The site on this YbjN domain-containing protein from Oxalobacteraceae posed a mixed chemical problem. Phenylalanine and valine side chains lay beside a loop rich in aspartate and serine, so an antibody Fv had to cover greasy surface while finding partners for nearby polar groups.

Target sequence: MDANLFTQSETNGLQMRDVSLFDDGSGGSCTLHVQTSPFQAQVVFFFDDPSLSAFVEQLKGLENTLEGQARLGNTYEDPYIRFVGNGMGHVIVDGVLQVSGDHMQRLEFEFRTDQTALGPFIQGLLEVAESNKL

Starting Fv: VH: EVQLVESGGGLVQPGGSLRLSCAASGFTVSDYAMHWVRQAPGKGLEWVGAIFPSKGTTNYADSVKGRFTISADTSKNTAYLQMNSLRAEDTAVYYCARAFTPFIRALLAYWGQGTLVTVSS VL: DIQMTQSPSSLSASVGDRVTITCRASQVINILLAWYQQKPGKAPKLLIYAASILQSGVPSRFSGSGSGTDFTLTISSLQPEDFATYYCQQFKMSRVTFGQGTKVEIK

Modelled complex:
């Protein structure tokens, strides 16, 4: 079950693929794809703060008002993804992707989109939440 | 430097009781899910149960539910497995394991060396 | 509970062989699958998590693949130290379950 943020630029986008939630409500996982020209990345992304439902409510608020932010990741830590409204019809998507191991890899990214990309992304996340109830 | 050291294994008669300890170092035991996994001689791995962070809720395999109790003592940084009404089929090496992160609670990243429990007349 | 079924239960192989072990989950677990290696007299060691991510210190001849219900562990060129028993484990559910194990023996 996927949630996709497709921008009109085709050079920028964010996709949460194979989203799974843990059965205790503590968080979830996905394969996160980010394209932010000239870079692109694919990493496993685990998240626990806020809850997925709270993240969705933050996104809905951002879609309606273009103010505030929605952040998904770990409390006060990398990696994360974040959506920030500027009050002028634009949404900035930023975050830090990180892979630890013998050699650390880190990508800090940012790109712009608008509220029209948020609707399909929110709908994808709502479908993930509904499928974990069934 | 995460370390887990099990102790308390030994020989016990059927119907008896035994308490296993898992002394933890390099992390605070109450921040992570702590699991017990057993392995009967020559057999595969069988999950026994876990204690989860936050409220300290517990969950158990059906084969031990009602007989085994998992607890933790943060002041001693130790998790425990209390085993009551022991049966011959409980004979196994018992491992404790720590979760990968505080929130990835079912991925068993760090393991102790195990302690042998033998239930025999 | 989610049943994990491994195949084969055992296999014999020579040093340098490509070895493939499969694991099937009774329910969709997406990528929430781990592989463990256990040598005789030792505790299991986490080898691969999230179906395909190698744990630190694991040689690159080990690889994992799969998503959903069907998963594969591959050793591209078997080494003497790889003779062990391998277990898969789902970590989607808090009630952990393991496969029955696959013993890899020297031919």
């Amino acid at each position: 079950m996927d949630a996709n943020l497709f921008t009109q630029s085709e050079t920028n986008g964010l996709q949460m693929r194979d989203v799974s939630l843990f059965d205790d409500g503590s968080g979830g996982s996905c394969t996160l794809h980010v394209q932010t020209s000239p870079f692109q990345a694919q990493v496993v992304f685990f998240f626990d703060d806020p809850s997925l439902s709270a993240f969705v409510e933050q996104l809905k608020g951002l879609e309606n008002t273009l103010e505030g932010q929605a952040r998904l990741g770990n409390t006060y830590e990398d990696p994360y993804i974040r959506f920030v409204g500027n009050g002028m019809g634009h949404v900035i998507v930023d975050g830090v992707l990180q892979v630890s191991g013998d050699h650390m890899q880190r990508l800090e990214f940012e790109f712009r989109t608008d509220q029209t990309a948020l609707g399909p992304f929110i709908q994808g996340l709502l479908e993930v939440a509904e499928s974990n109830k069934l | 430097e995460v370390q887990l050291v099990e102790s308390g294994g030994g020989l016990v008669q059927p119907g008896g009781s035994l308490r296993l300890s898992c002394a933890a170092s390099g992390f605070t035991v109450s921040d992570y899910a702590m699991h017990w996994v057993r392995q009967a001689p020559g057999k595969g791995l069988e999950w026994v149960g876990a204690i989860f962070p936050s409220k300290g809720t517990t969950n158990y395999a059906d084969s031990v539910k009602g007989r085994f109790t998992i607890s933790a003592d943060t002041s001693k940084n130790t998790a425990y497995l209390q085993m009551n009404s022991l049966r011959a089929e409980d004979t196994a090496v018992y491992y404790c394991a720590r979760a990968f992160t505080p929130f990835i609670r079912a991925l068993l990243a760090y393991w102790g060396q195990g302690t042998l429990v033998t239930v025999s007349s | 509970d989610i049943q994990m079924t491994q195949s084969p239960s055992s296999l014999s192989a020579s040093v340098g062989d490509r070895v493939t072990i499969t694991c099937r989950a009774s329910q969709v677990i997406n990528i929430l699958l781990a592989w463990y290696q256990q040598k005789p007299g030792k505790a299991p060691k986490l080898l691969i998590y999230a179906a395909s991510i190698l744990q630190s210190g694991v040689p690159s001849r080990f690889s994992g693949s799969g998503s959903g219900t069907d998963f594969t562990l591959t050793i591209s060129s078997l080494q003497p130290e790889d003779f062990a028993t391998y277990y898969c484990q789902q970590f989607k559910m808090s009630r952990v379950t393991f496969g029955q194990g696959t013993k890899v023996e020297i031919k």

All structures were computed, and each mutation's effect was inferred from how a model rated the interface, without any measurement. Antibody residues are marked HC (heavy chain) or LC (light chain) and numbered sequentially along each chain; unmarked residues belong to the target. Each round modified the template, the best design up to that point.

Round 1 combined LC A50S in CDR-L2 with LC S94L in CDR-L3 and was predicted to diminish binding sharply. LC A50 had rested against V44, while LC S94 had hydrogen-bonded to D23 through both backbone and side chain. The variant could not be placed reliably. Either adding a hydroxyl beside a valine or removing one from an aspartate could have been costly, and both mutations were dropped.

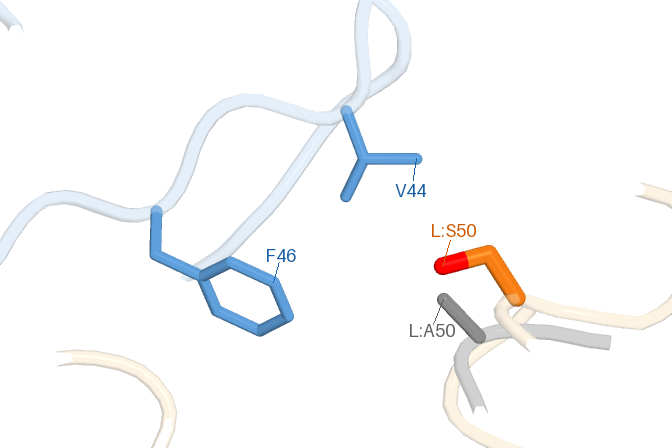
LC A50S with target V44 and F46, showing the old side chain in gray, the new in orange and target residues in blue. Each close-up shows one of several predicted models, with close polar atoms joined by dashes; the text goes by what most predictions agree on, which may be fewer bonds.

In round 2, LC L32N in CDR-L1 was predicted to boost binding greatly. The leucine had leaned on F22, whereas the similarly sized asparagine hydrogen-bonded to S20 and S29. LC N30 gave up its bond to S20, but LC I31 gained contact with S29 and C30, and LC F91 with F22. The amide apparently suited the serines while a neighbor covered the ring. This design became the template.

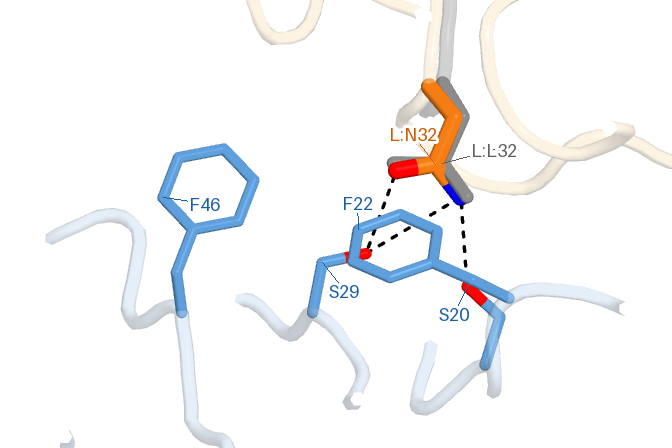
LC L32N with target S20, F22, S29 and F46.

HC P102F, in CDR-H3, left predicted binding essentially unchanged in round 3. Proline touched Y76, and the larger phenylalanine reached T75 as well. The extra contact brought no evident benefit, and the template was kept.

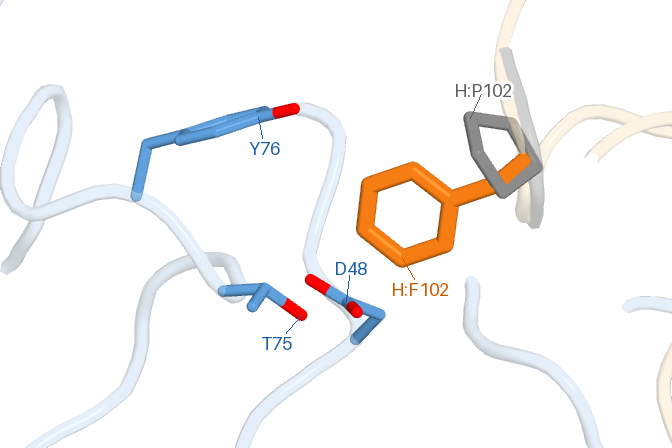
HC P102F with target D48, T75 and Y76.

Round 4 introduced LC I53E in CDR-L2, with no appreciable effect on predicted binding. Glutamate lay against V44 as isoleucine had, perhaps using its methylene groups while leaving the charge in solvent. It was not carried forward.

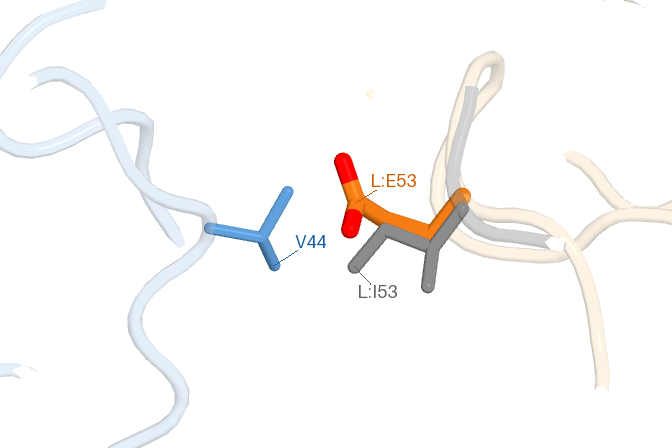
LC I53E with target V44.

For LC F91D in round 5, the prediction was a steep fall in binding. This CDR-L3 phenylalanine had nestled against F22 and F46, and without it no dependable complex emerged. A short, charged aspartate would cover those rings poorly and be costly to strip of water. The template stood.

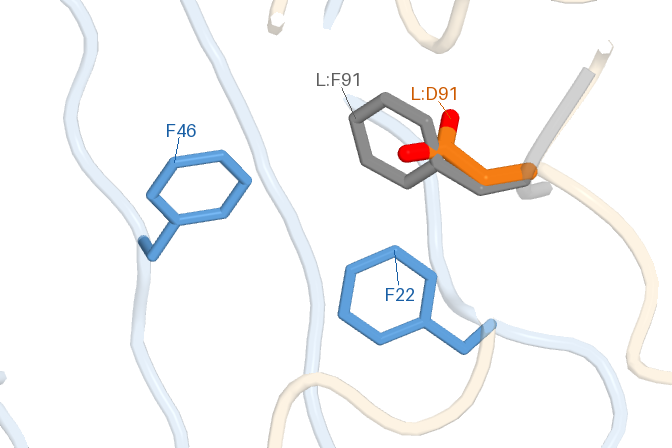
LC F91D with target F22 and F46, the variant overlaid on the earlier design's pose.

Round 6 paired HC I104Y with LC A50I, which together were predicted to diminish binding severely. HC I104 had contacted F22 and F46, and LC A50 had contacted V44. The variant's docking was uncertain. Both replacements were bulkier and may have crowded the hydrophobic patch, but their effects could not be separated, and neither was kept.

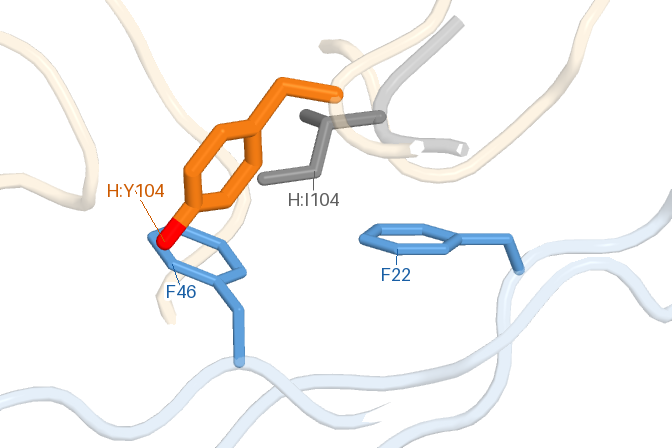
HC I104Y with target F22 and F46, the variant overlaid on the earlier design's pose.

HC R105T and LC N32F, tested jointly in round 7, were predicted to diminish binding drastically. The CDR-H3 arginine had formed a salt bridge with D24 and lain against S26, and the asparagine had bonded to S20 and S29. No trustworthy arrangement was found. Threonine lacked the charge and phenylalanine the hydrogen-bonding groups, so either could have been responsible. Both were discarded.

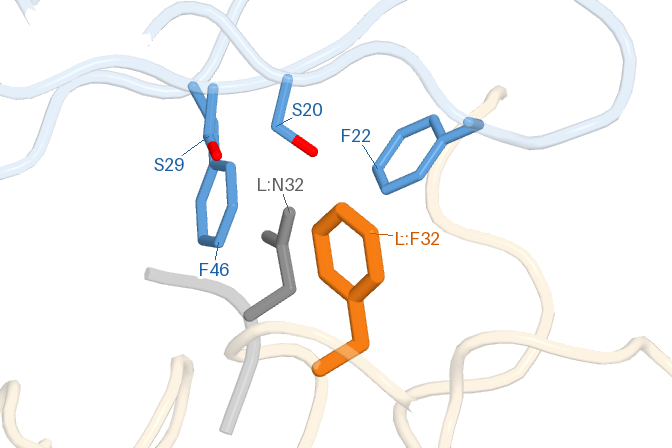
LC N32F with target S20, F22, S29 and F46.

In round 8, predicted binding dropped markedly with LC M93N. The CDR-L3 methionine had pressed against D23, which the shorter asparagine only grazed. Although LC A50 gained F46, LC N30 lost D18 and LC I31 lost S29 and C30. Methionine's reach may have helped seat the whole light chain, and it was retained.

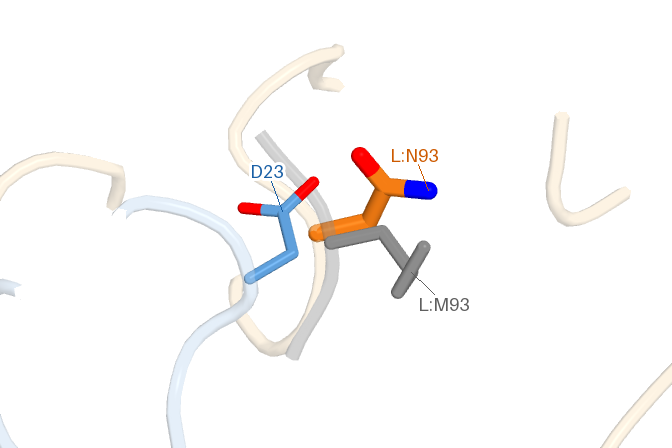
LC M93N with target D23.

Round 9 tested HC F103N, which was predicted to diminish binding heavily. This CDR-H3 phenylalanine had touched F22, S26, F46, F47, D48 and N74, and its backbone had hydrogen-bonded to S26. The variant's position on the target was unresolved. A small amide probably could not fill so broad and aromatic a niche, and the template was unchanged.

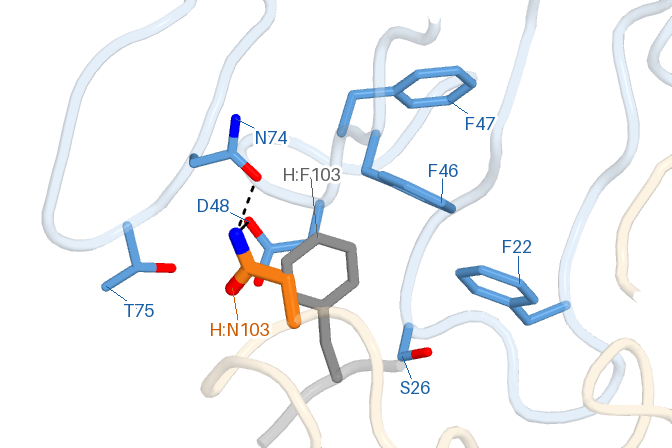
HC F103N with target F22, S26, F46, F47, D48, N74 and T75.

The round 10 pair, HC I104L and LC I31L, was also predicted to diminish binding substantially. The HC isoleucine had met F22 and F46, and the LC isoleucine S29, C30 and V44. No convincing complex was obtained. Because leucine preserves size and hydrophobicity, branching shape presumably mattered at one or both positions. Both isoleucines stayed.

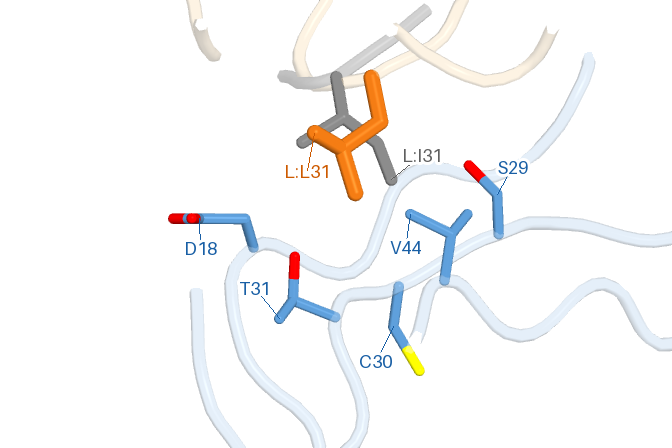
LC I31L with target D18, S29, C30, T31 and V44.

A large loss of binding was predicted for HC R105W in round 11. Arginine had paired with D24 and touched S26, while the tryptophan variant had no well-defined placement. As with threonine earlier, the positive charge was gone, suggesting that the salt bridge mattered, although the rigid indole may also have fitted poorly. Arginine was kept.

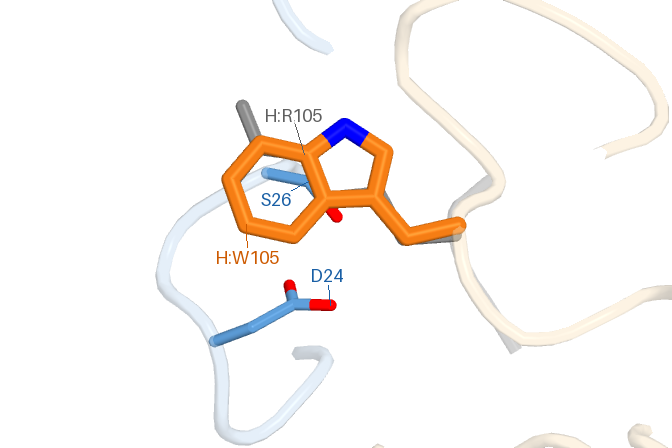
HC R105W with target D24 and S26.

Round 12 made the CDR-L1 mutation LC N30V and was predicted to diminish binding strongly. Valine contacted D18 and S20 just as asparagine had, and LC K92 gained hydrogen bonds to S20 and the L21 backbone. However, LC I31 lost S29 and C30, and HC F103 no longer lay against S26. A β-branched residue may have strained the loop, and it was not adopted.

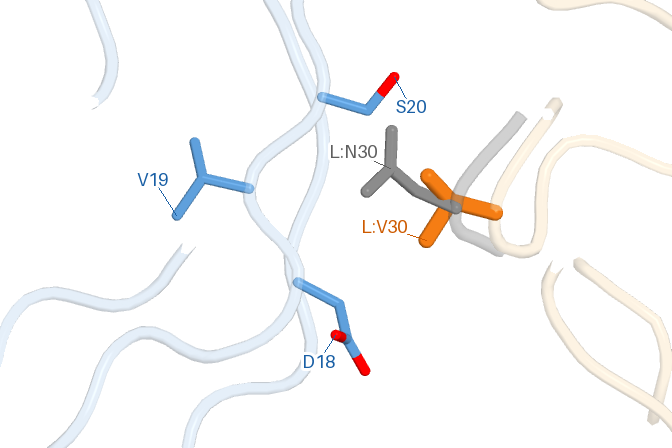
LC N30V with target D18, V19 and S20.

HC F103I was predicted to diminish binding in round 13, though less severely than asparagine had. Isoleucine preserved the backbone bond to S26 but otherwise met only D48. HC I104 lost F22 and LC I31 lost S29 and C30, while LC N30 regained its bond to S20. Hydrophobicity seemed to substitute only partly for the broad ring, so phenylalanine remained.

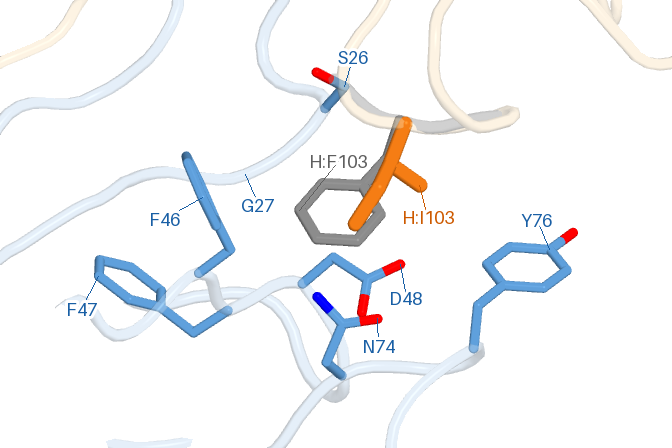
HC F103I with target S26, G27, F46, F47, D48, N74 and Y76.

In round 14, HC P102F together with LC N30G was predicted to boost binding. Phenylalanine again added T75 to proline's contact with Y76, while glycine made only glancing contact with D18 and S20. Framework residue LC S67 gained a hydrogen bond to D18, LC K92 gained one to S20, and LC A50 reached F46. Since HC P102F alone had been neutral, the gain probably came from glycine or from the combination. Unlike valine, glycine may have given the loop room to settle. Both mutations were kept.

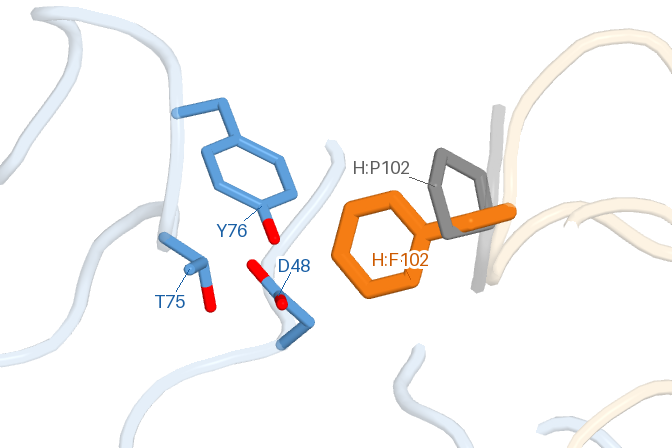
HC P102F with target D48, T75 and Y76.

This design, carrying HC P102F, LC N30G and LC L32N, was the best overall. Its interface was modelled with confidence, and it was predicted to bind far better than the starting Fv.

Final Fv: VH: EVQLVESGGGLVQPGGSLRLSCAASGFTVSDYAMHWVRQAPGKGLEWVGAIFPSKGTTNYADSVKGRFTISADTSKNTAYLQMNSLRAEDTAVYYCARAFTFFIRALLAYWGQGTLVTVSS VL: DIQMTQSPSSLSASVGDRVTITCRASQVIGINLAWYQQKPGKAPKLLIYAASILQSGVPSRFSGSGSGTDFTLTISSLQPEDFATYYCQQFKMSRVTFGQGTKVEIK

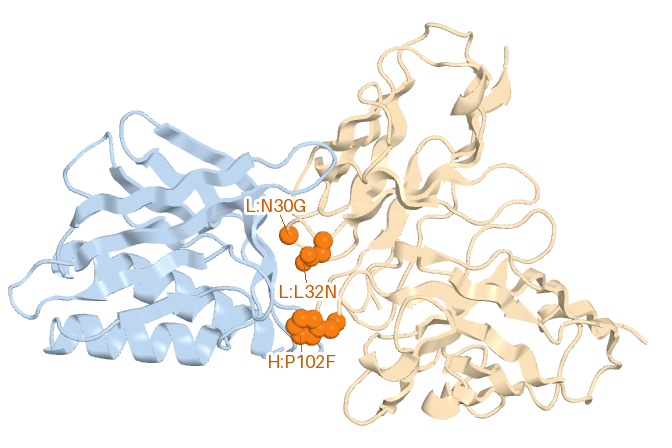
The final complex, with the target in pale blue, the antibody in pale orange and side chains differing from the start as orange spheres.

Overall, the predictions favored a hydrophobic core over F22 and F46, with aromatic rings at HC 103 and LC 91. On the evidence of paired mutations only, they also favored keeping isoleucine at HC 104 and LC 31, alanine at LC 50 and serine at LC 94. Along the polar edge, they favored an amide at LC 32 for S20 and S29, arginine at HC 105 for D24 and methionine at LC 93 against D23. Glycine did best at LC 30, at least alongside HC F102, while HC 102 and LC 53 tolerated the replacements tried. The changes to avoid were smaller or polar replacements for the core rings, loss of the charge facing D24, a shortened side chain at LC 93 and valine at LC 30.